Substitutions in a nanobody directed at alpha-ribazole phosphatase

The binder covers a surface of loops and helices on alpha-ribazole phosphatase from Thiotrichaceae, where aromatic and aliphatic side chains lie among polar and basic ones. All structures and binding outcomes described here are computed rather than measured.

Target sequence: MQIHLIRHTTPDIATGLCYGQSDVPLASSFLTEKNLILKQLDSEYDAVFSSPLSRCTQLAQQIPTQDYQTDARLLEMDFGAWELQNWNDIEQLNCWMSDFVNIRVESGESFMEMYQRVVAFIEELLANPYQKVAIVTHAGVIRIFWAWILEIPLQNVFRLHVGYGEIYRLNLSRQKEYCSIGLI

Starting nanobody sequence: QVKLEESGGGLVQAGGSLRLSCAASERISSSQIVAWFRQAPGAEREFVAVINWGSGSTYYADSVKGRFTISRDNAKVTVYLQMNNLKREDTAVYFCAVGYDDGPPEMPGLWEYWGQGTQVTVSS

The predicted pose of the binder on its target:
């Protein structure tokens, strides 16, 4: 299955704020960013999936398909009680950074819990007869797709640099040895 | 490939001021962030300040709030650090970096490109 995996366009949010599942608006550059992304995409997809957050749905709705769906498993990490706080104001930050894979954020999730829900989406997706799919989602989800294909340690996922509006071209199979990552 | 070149470091007396510059060899995307880090001898590298290239939104470490100001010049593709009321504790090599706003600035993996650094020495 060919996957075009897309990070949403630039959000309108202050630098240094923690956010994940908070529904933040898009920057005024959306139309320009959208037009550049759509030029790089195919003319039609068998299906389009997105995170239900407005920063993903606004782009995903513009991608040509007969089958568009939102899926909550494509949400960014739930930072719970930390949502919309400055990173510097979070007392537990250093403890969390020592093992963010296993440490659950208060009223949120751990990165392992996020990994499990994203992998469940991938496995369910691959049970469908789709040949070409576009997915509009978040940086954390994209990092999980790559970690799942390459079987890399989850603590290393931030080494993947994911820009706003970037497109990752993947080939996914239920036989993981037939998965591949295209160059951007 | 973005190449980053820091300048404006030097020796300054406590209470003095310096302005650091970080010139990029190529355009910085409106979706990227540019930061200053510093490393004192025998210490770990620490976050100082960040600016979002597109929005101009800024964020500072608590140790420099009210004394340091980060700014950008889009035409020159340059980021500045205005350092006022310098203290001996500000003595370090200062690095600029380009990355994305995907987590806490202290997360090293967020920073894609690094400069070579410029020395700042604050004398008593």
């Amino acid at each position: 299955m060919q996957i075009h995996l897309i990070r949403h366009t630039t959000p309108d949010i202050a630098t240094g704020l923690c956010y994940g599942q908070s529904d933040v608006p898009l920057a005024s550059s959306f139309l320009t960013e959208k037009n550049l992304i759509l030029k790089q995409l195919d003319s039609e997809y068998d299906a389009v999936f997105s995170s239900p957050l407005s920063r993903c749905t606004q782009l995903a709705q513009q991608i040509p398909t007969q089958d568009y769906q939102t899926d909550a498993r494509l949400l960014e990490m739930d930072f719970g009680a930390w949502e919309l706080q400055n990173w510097n104001d979070i007392e537990q930050l250093n403890c969390w950074m020592s093992d963010f894979v296993n440490i659950r954020v208060e009223s949120g999730e751990s990165f392992m819990e996020m990994y499990q829900r994203v992998v469940a989406f991938i496995e369910e997706l691959l049970a469908n007869p789709y040949q070409k799919v576009a997915i509009v989602t978040h940086a954390g989800v994209i990092r999980i797709f790559w970690a799942w294909i390459l079987e890399i340690p989850l603590q290393n996922v931030f080494r993947l640099h994911v820009g706003y509006g970037e497109i990752y071209r993947l080939n996914l199979s239920r036989q993981k040895e037939y998965c591949s990552i295209g160059l951007i | 490939q973005v190449k980053l070149e820091e300048s404006g470091g030097g020796l300054v007396q406590a209470g003095g001021s310096l302005r650091l510059s970080c010139a990029a060899s190529e355009r910085i995307s409106s979706s990227q962030i540019v930061a200053w880090f510093r490393q004192a001898p025998g210490a770990e590298r620490e976050f100082v300040a960040v600016i979002n290239w597109g929005s101009g939104s800024t964020y500072y470490a608590d140790s420099v709030k009210g004394r340091f100001t980060i700014s950008r010049d889009n035409a020159k593709v340059t980021v500045y650090l205005q350092m006022n009321n310098l203290k001996r504790e500000d003595t370090a090599v200062y690095f600029c970096a380009v990355g994305y706003d995907d987590g806490p600035p202290e997360m090293p993996g967020l920073w894609e490109y690094w400069g070579q650094g410029t020395q700042v020495t604050v004398s008593s």

Numbering is sequential along each chain and follows no antibody scheme. Each candidate carries binder substitutions and is compared with the parent sequence, the best design up to that point.

Candidate 1. Tyr59 to Trp in CDR2 accompanies Pro104 to Val in CDR3. Tyr59 lies against target Thr15, Gly16, Asn86 and Asn88, hydrogen bonding to the last, while Pro104 meets target Trp87, Leu93 and Met97. Should the binder carry both, its predicted affinity falls sharply. No reliable binding arrangement emerges. Losing the tyrosine hydroxyl or the proline's backbone constraint could be responsible.

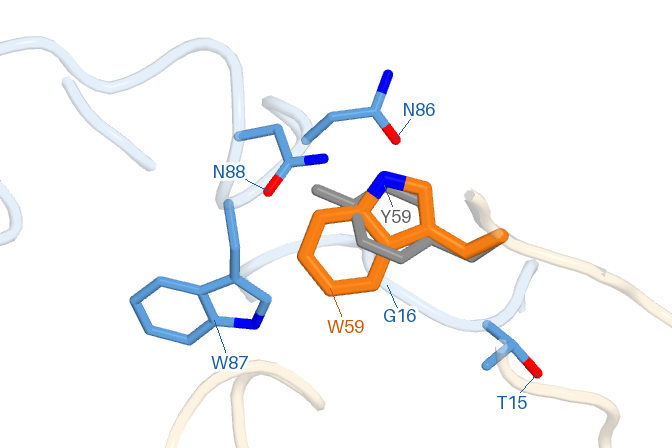
Tyr59 to Trp is overlaid on the parent's pose near target Thr15, Gly16 and Asn88, with the old side chain gray, the new one orange and target residues blue. Dashes in these pictures mark polar contacts in a single prediction; the discussion ignores those that don't recur across predictions.

Candidate 2. Ser57 to Lys in CDR2 is paired with Tyr100 to His in CDR3. Ser57 hydrogen bonds to the target's Thr15 backbone, and Tyr100 rests against target His161 and Gly163. The pair is expected to weaken binding. Lys57 only grazes target Ala14 and Thr15, and binder Tyr59 loses its packing with Thr15 and Gly16. His100 hydrogen bonds to His161, which apparently does not compensate.

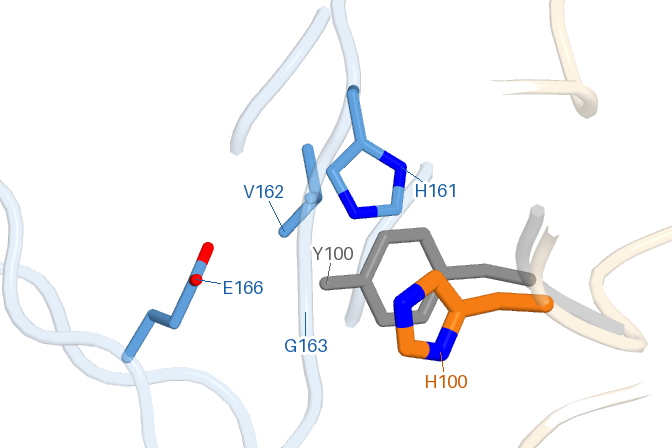
Tyr100 to His is shown with target His161, Val162 and Gly163.

Candidate 3. Gly109 to Leu alters a CDR3 residue at the fringe of target Phe158, Arg159 and His161. For this binder, the substitution is predicted to be binding-neutral. Leucine remains just as peripheral, suggesting that it buries little surface, while binder Tyr59 and Tyr100 lose packing with target Thr15 and His161, respectively. The parent is retained.

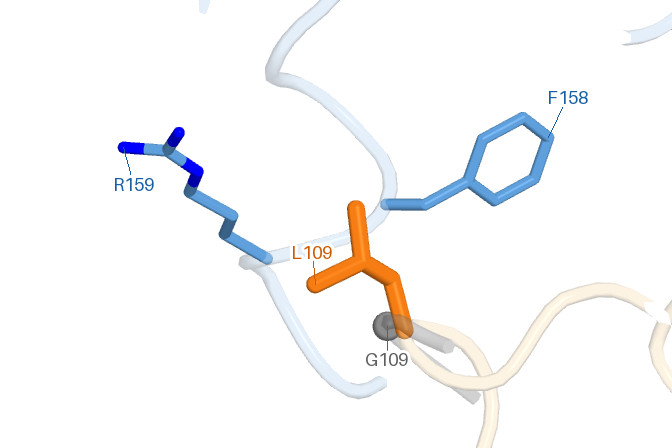
Gly109 to Leu is shown with target Phe158 and Arg159.

Candidate 4. Gly109 to Tyr places an aromatic ring at the same fringe position. Introduced into the parent sequence, it produces a computed loss in binding. Tyr109 reaches target Phe158, but binder Leu110 loses its own contact there, so the ring may displace a better-fitting neighbor.

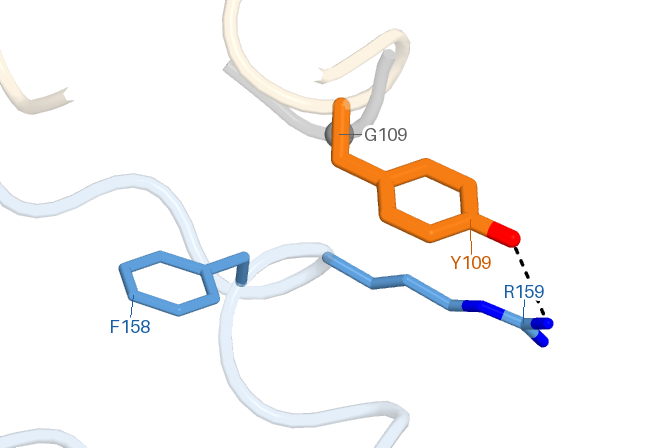
Gly109 to Tyr is shown with target Phe158 and Arg159.

Candidate 5. Ser31 to Ala in CDR1 is combined with Gly109 to Ser. Ser31 lies against target Tyr164, and Gly109 skirts the Phe158 region. Grafting both onto the parent leaves its modelled grip essentially unchanged. Ala31 keeps Tyr164 and adds target Thr10, Ser109 stays peripheral, and the binder's tyrosines lose the same contacts as in candidate 3. The Ser31 hydroxyl appears dispensable, and the parent stands.

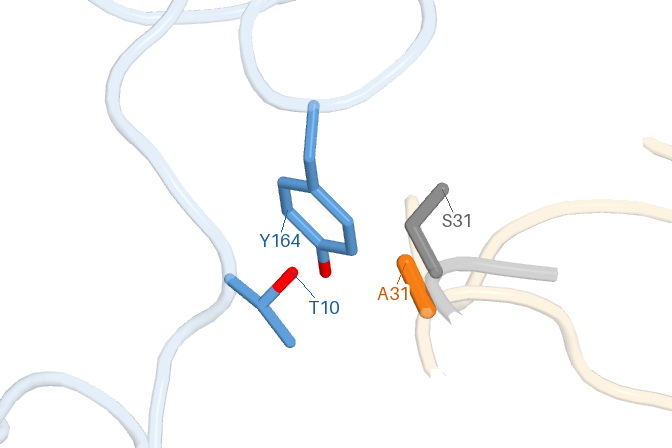
Ser31 to Ala is shown with target Thr10 and Tyr164.

Candidate 6. Ser31 to Gly is joined by Asp101 to Pro in CDR3. Ser31 contacts target Tyr164, whereas Asp101 only brushes Ala14, Thr15, Gly16 and Tyr164. Together they make for a better predicted binder, which becomes the parent. Pro101 settles against Tyr164 as Gly31 recedes, and binder Tyr100 exchanges target His161 for Val162. Proline may suit the aromatic ring and stiffen CDR3, although neither substitution is tested alone.

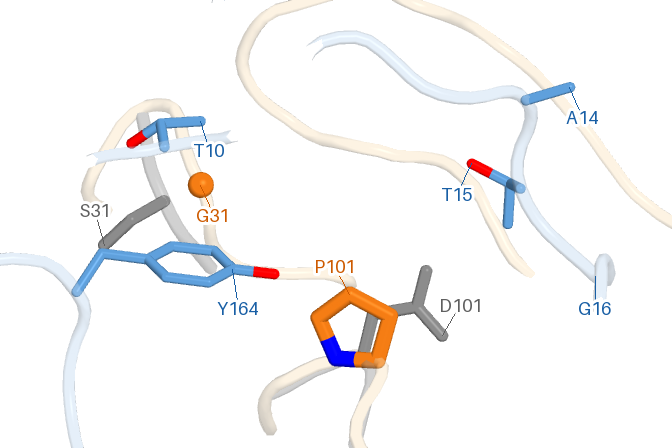
Asp101 to Pro and Ser31 to Gly are shown with target Thr10, Thr15 and Tyr164.

Candidate 7. Asp102 to Gly removes a CDR3 carboxylate that forms salt bridges with target Arg7 and Arg143. Should the binder carry it, predicted affinity falls. Gly102 scarcely reaches Arg7, although the backbone of binder Pro101 gains a hydrogen bond to that arginine. A neutral backbone group is probably a poor replacement for a negative charge at this basic site.

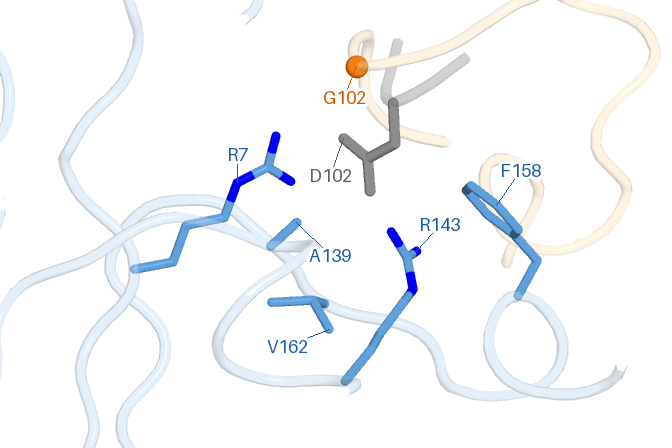
Asp102 to Gly is shown with target Arg7 and Arg143.

Candidate 8. Ile33 to Asp changes a CDR1 residue with no persistent target contact. The substitution is expected to improve binding and is carried forward. Asp33 hydrogen bonds to target Thr15, plausibly giving this polar residue a partner that isoleucine cannot supply.

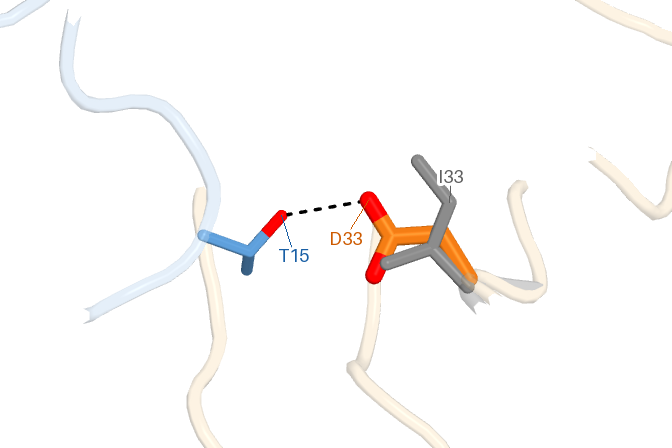
Ile33 to Asp is shown with target Thr15.

Candidate 9. Pro104 to Met and Glu106 to Leu both lie in CDR3. Pro104 nestles among target Trp87, Leu93, Trp96 and Met97, and Glu106 leans on Met97. For this binder, the pair greatly hinders predicted binding. Met104 keeps only Trp87 and adds Phe158, while Leu106 meets Leu93 and Met97. Binder Asp33 loses its hydrogen bond, and Pro101 and Asp102 lose packing. These dispersed losses suggest a change in loop shape that added hydrophobicity cannot offset.

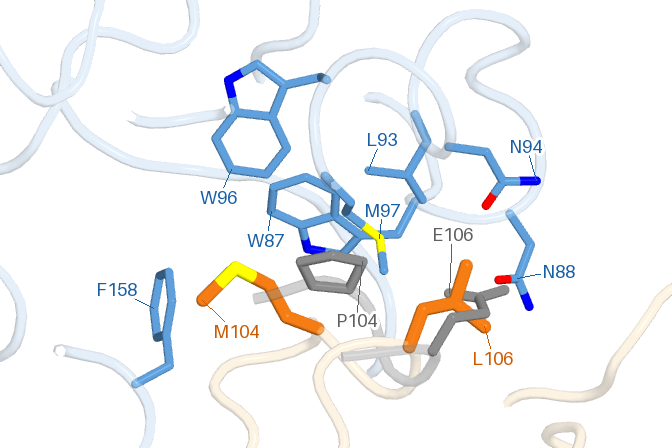
Pro104 to Met and Glu106 to Leu are shown with target Trp87, Leu93, Trp96, Met97 and Phe158.

Candidate 10. Pro101 to Ile and Glu106 to Gln replace residues resting against target Tyr164 and Met97, respectively. Introduced into the parent, they produce no net change in computed binding and are not kept. Ile101 only skims target Thr15, Gly16 and Trp87, while Gln106 hydrogen bonds to target Asn88. The new bond may balance the lost packing.

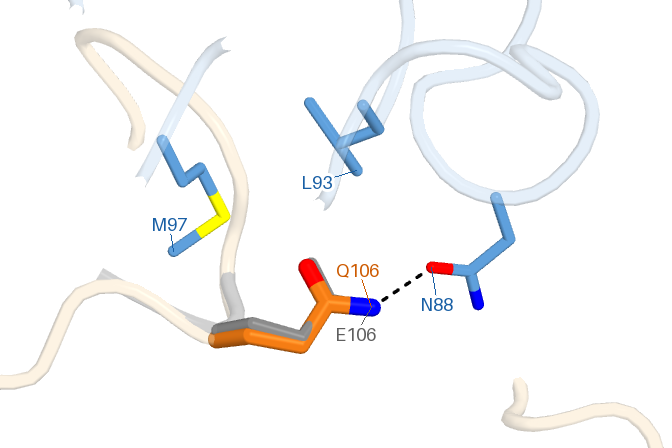
Glu106 to Gln is shown with target Asn88, Leu93 and Met97.

Candidate 11. Ser30 to Met in CDR1 is paired with Gly109 to Leu. Both original residues are marginal, Ser30 near target Thr10 and Gly109 near Phe158. Grafting the pair onto the parent improves its modelled grip, and both are adopted. Met30 makes no lasting contact and Leu109 remains peripheral, so their own contacts do not explain the gain. Elsewhere, binder Val50 and Ser57 engage target Thr15 more fully, while Asp33 loses its bond to Thr15, Gly103 its bond to Trp87, and Tyr59 its contact with Asn86.

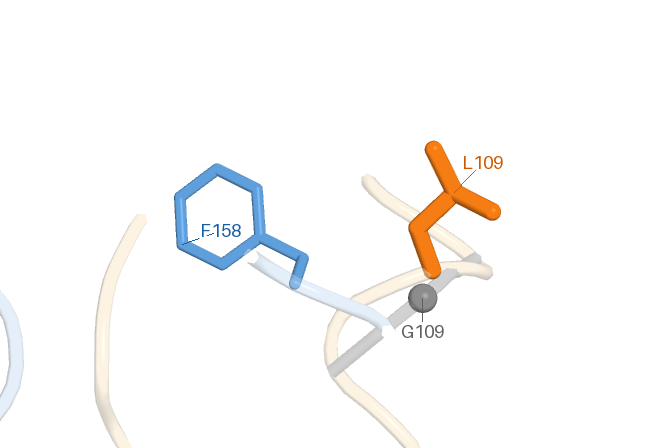
Gly109 to Leu is shown with target Phe158.

Candidate 12. Pro101 to Phe and Gly103 to Tyr introduce aromatic rings into CDR3. Pro101 contacts target Tyr164, and Gly103 lies just within reach of Trp87. Together they make for a much worse predicted binder. Phe101 meets target Thr15, Gly16 and Trp87, and Tyr103 meets Phe79, Trp96 and Phe158. Despite these contacts, the intervening Asp102 loses its packing against target Arg143, so the bulk may distort the loop.

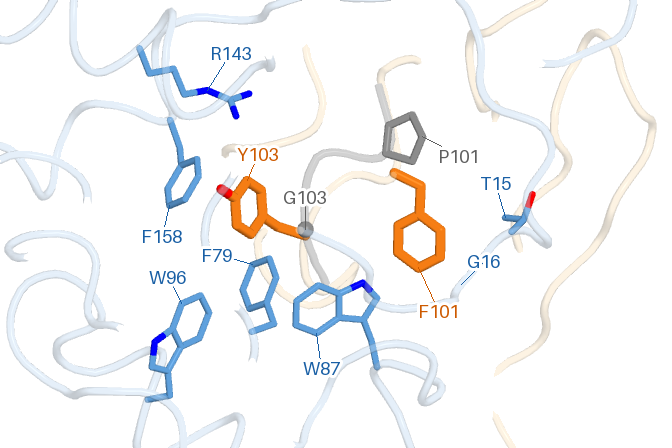
Gly103 to Tyr and Pro101 to Phe are shown with target Thr15, Phe79, Trp87, Trp96 and Phe158.

Candidate 13. Asp33 to Asn accompanies Tyr59 to Gly. Asp33 now only grazes target Thr15, while Tyr59 covers Thr15, Gly16 and Asn88 and hydrogen bonds to the last. Should the binder carry both, its predicted affinity falls. Asn33 stays marginal, Gly59 makes no stable contact, and binder Ser57 loses a hydrogen bond to Thr15. Removal of the tyrosine is the likelier cause, though it is not isolated.

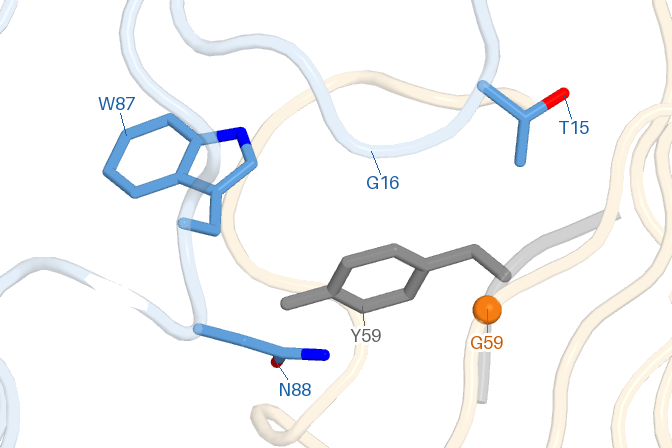
Tyr59 to Gly is shown with target Thr15, Gly16 and Asn88.

Candidate 14. Tyr100 to Phe is combined with Leu109 to Phe. Tyr100 lies against target Gly163 and Tyr164, and Leu109 borders Phe158 and His161. The pair is expected to weaken binding. Phe100 preserves the tyrosine's contacts and Phe109 reaches Phe158, so contacts offer no clear explanation. The result echoes candidate 4, but the missing hydroxyl at position 100 may also matter.

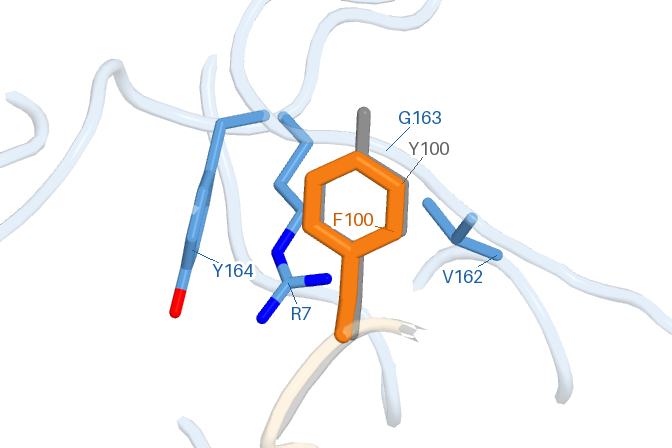
Tyr100 to Phe is shown with target Gly163 and Tyr164.

Candidate 15. Gly31 to Lys and Leu109 to Lys add positive charge. Gly31 sits at the edge of target Thr10 and Tyr164, and Leu109 at the edge of Phe158 and His161. For this binder, the pair hinders predicted binding. Lys31 forms a salt bridge with target Glu33 and engages Tyr164, while Lys109 stays peripheral. However, binder Asp102 loses its Arg7 salt bridge and Arg143 packing, and Ser57 a backbone bond to Thr15. The new contacts seem to cost more valuable ones.

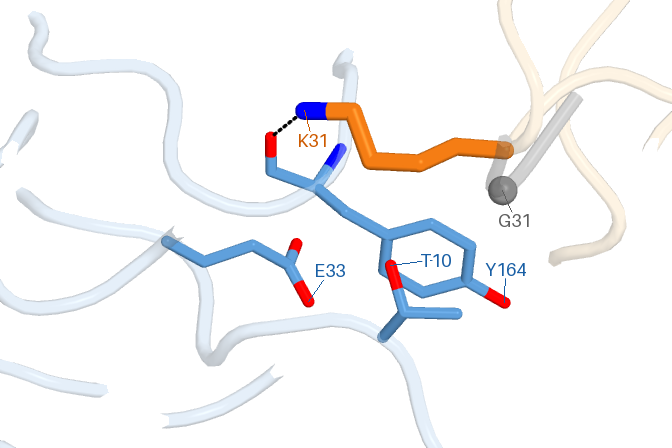
Gly31 to Lys is shown with target Thr10, Glu33 and Tyr164.

The best design overall is candidate 11, carrying Ser30 to Met, Ser31 to Gly, Ile33 to Asp, Asp101 to Pro and Gly109 to Leu. It is predicted to bind far better than the starting nanobody, with a confidently modelled interface.

Final sequence: QVKLEESGGGLVQAGGSLRLSCAASERISMGQDVAWFRQAPGAEREFVAVINWGSGSTYYADSVKGRFTISRDNAKVTVYLQMNNLKREDTAVYFCAVGYPDGPPEMPLLWEYWGQGTQVTVSS

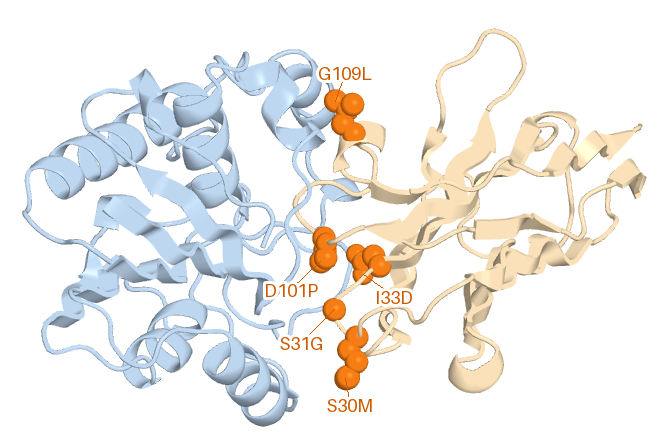
The final complex is shown with the target pale blue, the binder pale orange and side chains that differ from the start as orange spheres.

Against this target, the predictions favor a carboxylate at binder position 102 to pair with target Arg7 and Arg143. They favor keeping Pro104 in the hydrophobic patch of target Trp87, Leu93, Trp96 and Met97, and Tyr59 and Ser57 for hydrogen bonding to target Asn88 and Thr15, although these positions are only varied alongside others. Binder Tyr100 and Pro101 cover the target's Tyr164 region, and the aliphatic Met107 and Leu110 cover Phe158. Small residues suit binder position 31, and aspartate is preferred to isoleucine at 33, though its hydrogen bond does not persist. The predictions disfavor aromatic residues at 109 and, on the evidence of paired substitutions, bulky rings flanking Asp102 or lysines at the rim, especially where new contacts displace established ones.